# Side-chain replacements in a minibinder for a cyclophilin TM1367-like protein

The target was a cyclophilin TM1367-like domain-containing protein from the TACK group.

Target sequence: MPYRVELEFSGGVRAVCVLGDVDELEKLVEKSPFKSEANRWGEEIYFELPVKLGLKGERTLMEVGEVAYWPEGNSLCLFFGPTPMSKGDKPVAYSDVKPLGRVVEGLEKLGKVKDGEEITIRVMKT

Starting binder: GIKLEMKSDNEAIVQLKSGKTHSFNKDEFEANPKEHMDEFEEKHDDVMEERDDLKKVLSEDNFARLMVLLPKMHKIYDKVKAEQ

All structures and binding outcomes here are computer predictions, not laboratory measurements.

## Trial 1: H44W/M67Y

Binder H44, on helix 2, hydrogen-bonded to target Y94, while M67, on helix 3, lay against target E72, Y94 and S95. Replacing both brought a large predicted loss. The model could not place the binder reliably. Bulkier rings may have crowded Y94, though either replacement could have been responsible.

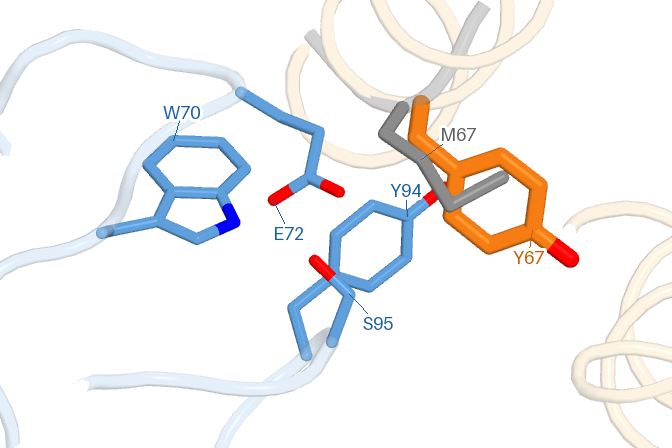
M67Y beside target W70, E72, Y94 and S95, with the old side chain gray, the new one orange and target residues blue. These views use one predicted model apiece and draw its polar contacts as dashes; a bond that most other predictions lack is treated as absent in the text.

## Trial 2: R51K

On helix 2, binder R51 hydrogen-bonded to the backbone of target Y94 and touched S95. With lysine, the modelled interaction got weaker. The hydrogen bond survived but the S95 contact did not, suggesting that arginine's broad, flat tip offered more than charge alone.

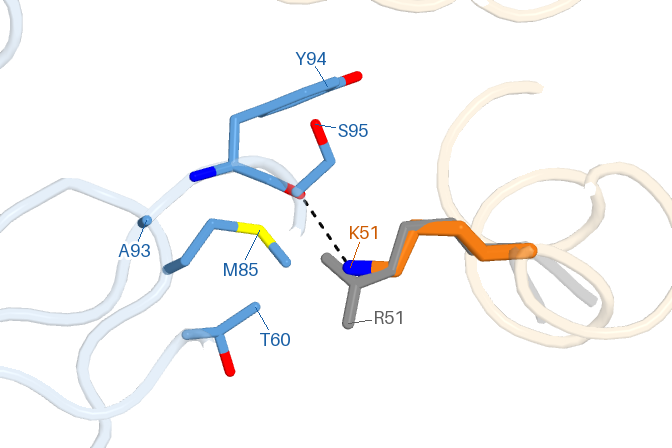
R51K with target T60, M85, A93, Y94 and S95.

## Trial 3: A64H/K75N

Both positions were on binder helix 3. A64 rested against target E72, while K75 hydrogen-bonded to target N39, touched W41 and formed a salt bridge with D115. The calculation strongly disfavored the pair.

H64 made hydrogen bonds to target E48 and the E72 backbone, and N75 to the R40 backbone. However, the D115 bridge vanished, and binder M48, R51 and K55 lost their original links to target M85, the Y94 backbone and D96. The new bonds apparently could not compensate.

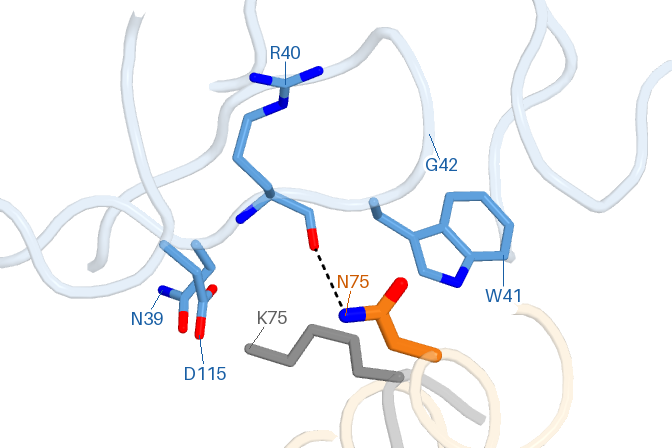
K75N with target N39, R40, W41, G42 and D115.

## Trial 4: A64N

Here only binder A64, the neighbor of target E72, changed. The result was a predicted loss. Asparagine still touched E72, but binder K55 switched from target D96 to E72, and M48 left target M85. The larger side chain may have nudged the binder out of position.

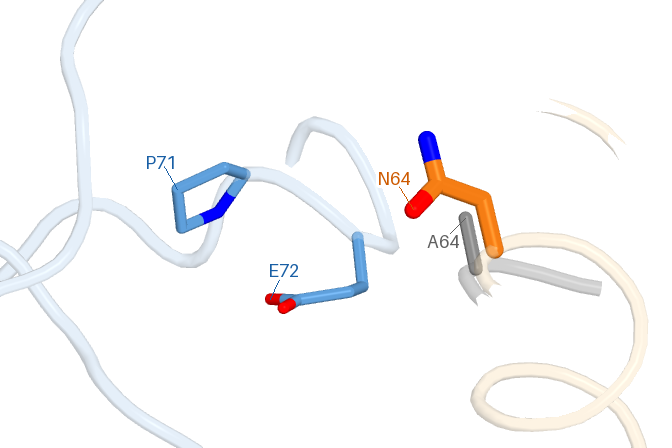
A64N next to target P71 and E72.

## Trial 5: V68I

Binder V68, on helix 3, only grazed target W70, E72 and G73. Isoleucine was expected to hurt considerably. It sat more firmly against E72 and G73, and no contacts were lost elsewhere, so the contacts did not explain the outcome.

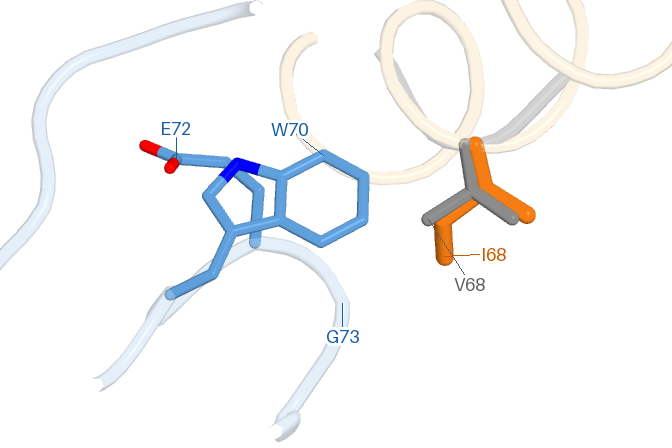
V68I with target W70, E72 and G73.

## Trial 6: F63V/A64E

Binder F63 and A64 both leaned on target E72 from helix 3. The modelled interaction got much weaker, and no dependable binding arrangement emerged. Removing the ring and placing a negative charge beside E72 were both plausible causes.

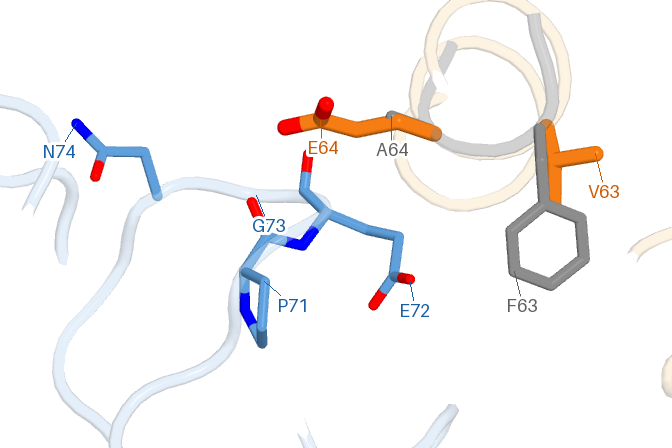
F63V/A64E laid onto the earlier design's pose, with target P71, E72, G73 and N74.

## Trial 7: F63S

This replacement changed binder F63, at target E72, by itself. A large predicted loss followed, again with the binder's placement uncertain. As in trial 6, the ring was gone, which suggested that its bulk supported the contact with E72 or the binder's own fold.

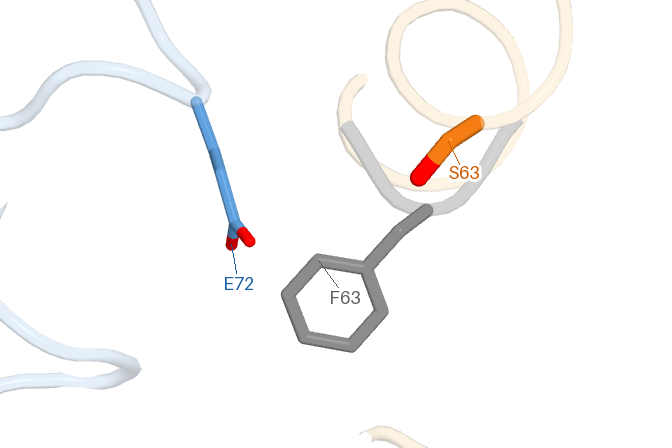
F63S beside target E72.

## Trial 8: H74Q/D78V

Farther along helix 3, binder H74 brushed target W41 and P84, and D78 scarcely reached P84. The calculation strongly favored this pair, which became the current lead.

Both new side chains settled against P84. Binder P71 gained contact with target W41, including a backbone hydrogen bond, and K75 traded target N39 for the R40 backbone. Valine probably suited the nonpolar proline ring better than a charged aspartate did, but neither replacement was tested alone.

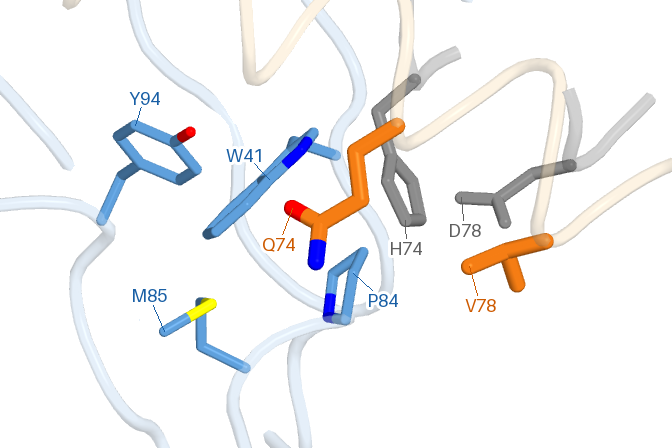
H74Q/D78V with target W41, P84, M85 and Y94.

## Trial 9: M48I/P71A

In the current lead, binder M48 on helix 2 touched target M85 and Y94. Binder P71 contacted W41 and Y94, with its backbone hydrogen-bonded to W41. Predicted binding fell sharply, and the model found no trustworthy complex. Both replacements shortened a side chain's reach, possibly leaving Y94 poorly covered.

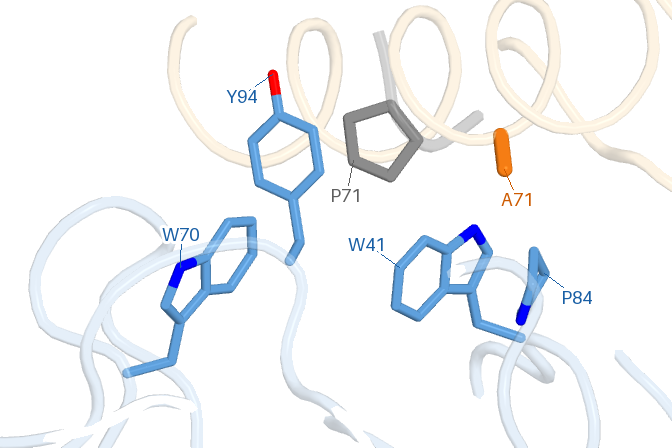
P71A with target W41, W70, P84 and Y94.

## Trial 10: A64G/Q74E

Binder A64 sat against target E72, and Q74 against P84. Together, the replacements were expected to hurt badly. Both contacts became faint, and binder P71 lost its hold on target W41. Glycine can loosen a helix, and glutamate may have been unwelcome near nonpolar rings, but the two effects could not be separated.

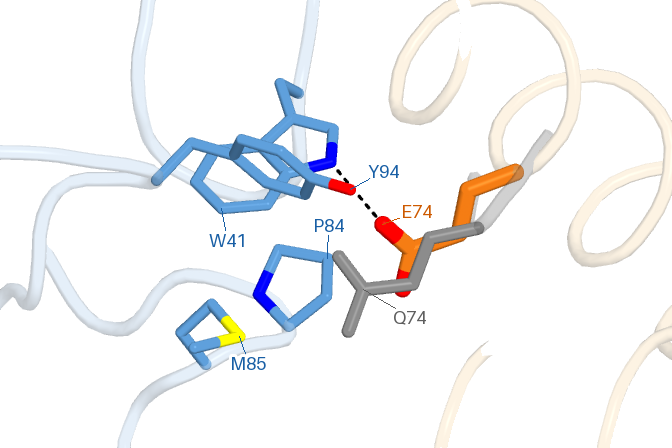
Q74E with target W41, P84, M85 and Y94.

## Trial 11: R51E/K75R

Binder R51 hydrogen-bonded to the target's Y94 backbone, while K75 engaged the R40 backbone, W41 and D115. This combination was heavily disfavored by the calculation.

R75 kept the R40 and D115 links but lost W41, and E51 was left almost out of contact. Glutamate cannot donate the hydrogen bond that arginine did, making it a likely contributor, although K75R may also have mattered.

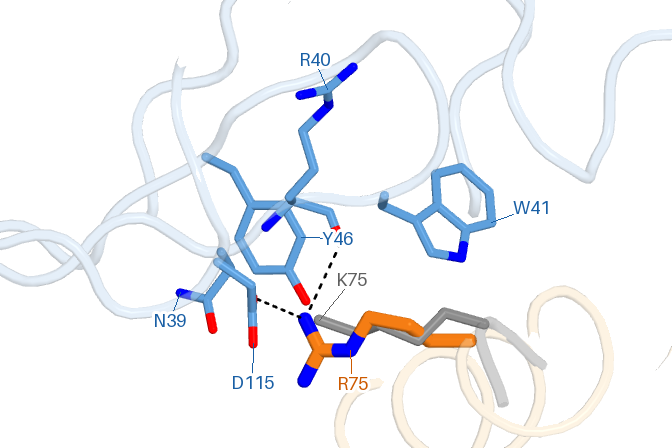
K75R with target N39, R40, W41, Y46 and D115.

## Trial 12: A64S

Binder A64, still beside target E72, became serine. The modelled interaction was essentially unchanged, and the current lead stayed. Serine kept the contact, presumably because it is close to alanine in size. An added salt bridge from binder K55 to E72 brought no evident benefit.

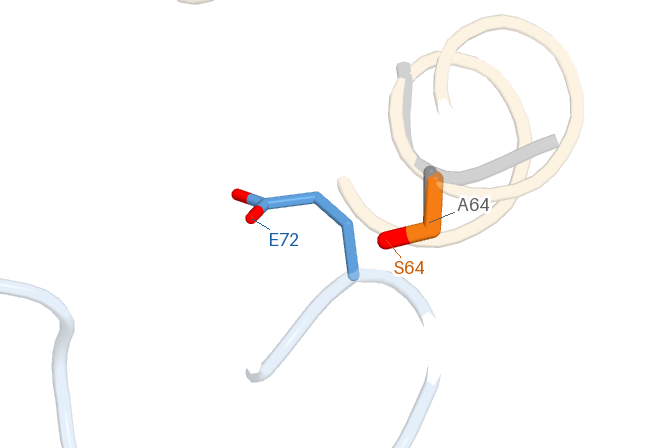
A64S beside target E72.

## Trial 13: V68K/Q74V

Binder V68 lay at the fringe of target W70, E72 and G73, and Q74 touched P84. The pair produced a predicted loss. K68 formed a salt bridge with target E48, but V74 only skimmed P84, and binder M48 parted from target M85. The looser fit may have outweighed the new charge pair.

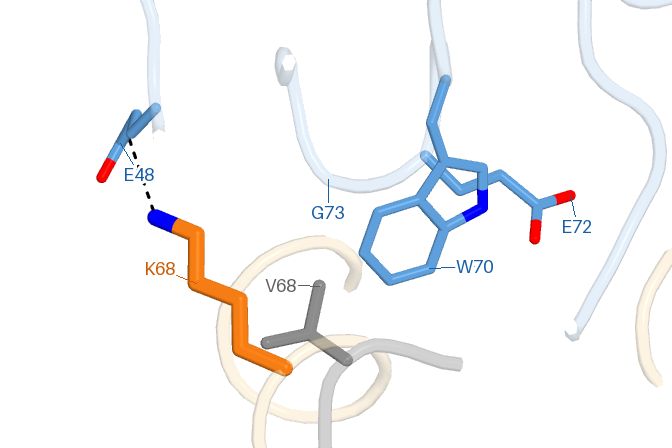
V68K with target E48, W70, E72 and G73.

## Trial 14: L70F/Q74E

Binder L70 lay against target Y94, and Q74 against P84. With both replaced, the modelled interaction became far weaker.

F70 kept Y94 and E74 hydrogen-bonded to target W41, but binder H44 fitted less closely against Y94. As in trial 10, the hydrogen bonds from binder P71 to W41 and from K75 to R40 disappeared. That repetition cast suspicion on Q74E without isolating it.

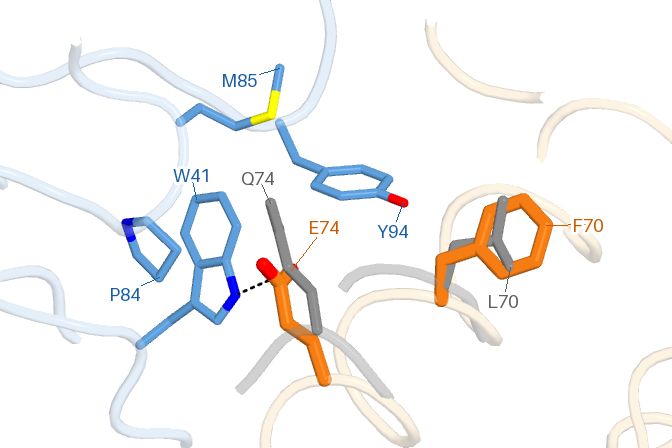
L70F/Q74E with target W41, P84, M85 and Y94.

## Trial 15: A64I

The alanine at binder position 64, against target E72, was replaced with branched isoleucine. The predicted loss was large. I64 contacted target G73 and N74 instead, while binder R51 lost its bond to target Y94 and L70 left that residue too. Given the results with serine and asparagine, this site seemed to have room only for a small side chain.

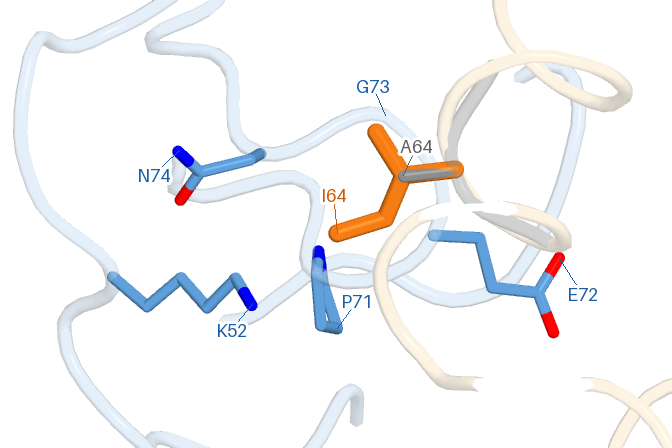
A64I with target K52, P71, E72, G73 and N74, the old binder laid onto the new pose.

## Trial 16: P71H

Binder P71 touched target W41 and Y94 and made a backbone hydrogen bond to W41. Histidine gave a predicted gain and became the current lead.

H71 reached target W41, Y46, W70 and Y94, and the backbones of both H71 and L70 hydrogen-bonded to Y94. Its ring probably filled this aromatic cluster better, and removing a proline may have eased the helix. The gain came even though binder M48 left target M85, Q74 left P84, and binder D52 approached the like-charged target D96.

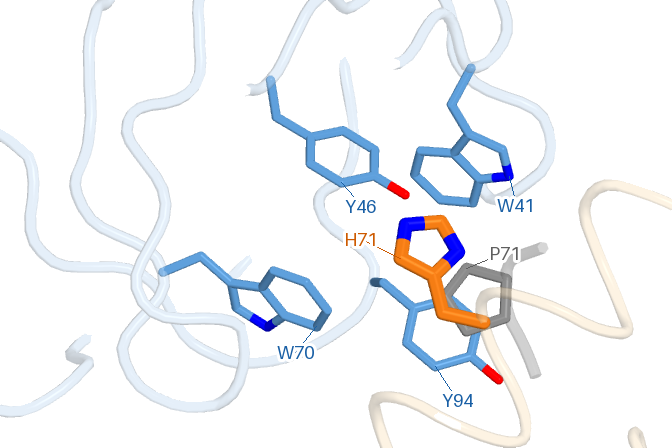
P71H with target W41, Y46, W70 and Y94.

## The final design

The best design carried P71H/H74Q/D78V. Its interface was confidently modelled, and its predicted binding was far stronger than the starting binder's.

Final binder: GIKLEMKSDNEAIVQLKSGKTHSFNKDEFEANPKEHMDEFEEKHDDVMEERDDLKKVLSEDNFARLMVLLHKMQKIYVKVKAEQ

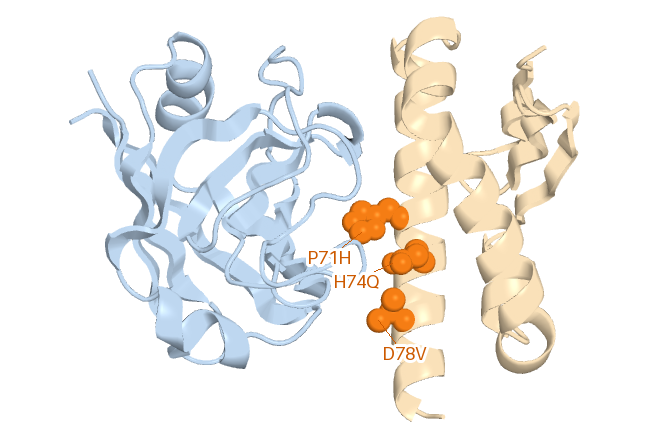
The final complex, with the target pale blue, the binder pale orange and the changed side chains as orange spheres.

## What the predictions favor for this target

The modelled interface centered on target Y94, surrounded by binder H44, M48, R51, M67, L70 and H71. The predictions favored arginine over lysine at binder position 51, and histidine over proline at 71, facing the target's aromatic cluster. Glutamine at 74 and valine at 78 were favored as a pair, ending beside target W41 and P84 respectively.

Near target E72, the calculations preferred a large ring at binder position 63, a small alanine or serine at 64, and valine over isoleucine at 68. Around the edge, binder lysines and a glutamate supplied complementary charges: K55 to target D96, E60 to K56, and K75 and K79 to D115.

The predictions argued against bulk at 64 and against shrinking 63. Acidic residues at 51, 64 or 74 also looked unfavorable, though they were tested only alongside other replacements. An extra hydrogen bond or salt bridge did not reliably improve predicted binding, especially when contacts around target Y94 or W41 were lost with it.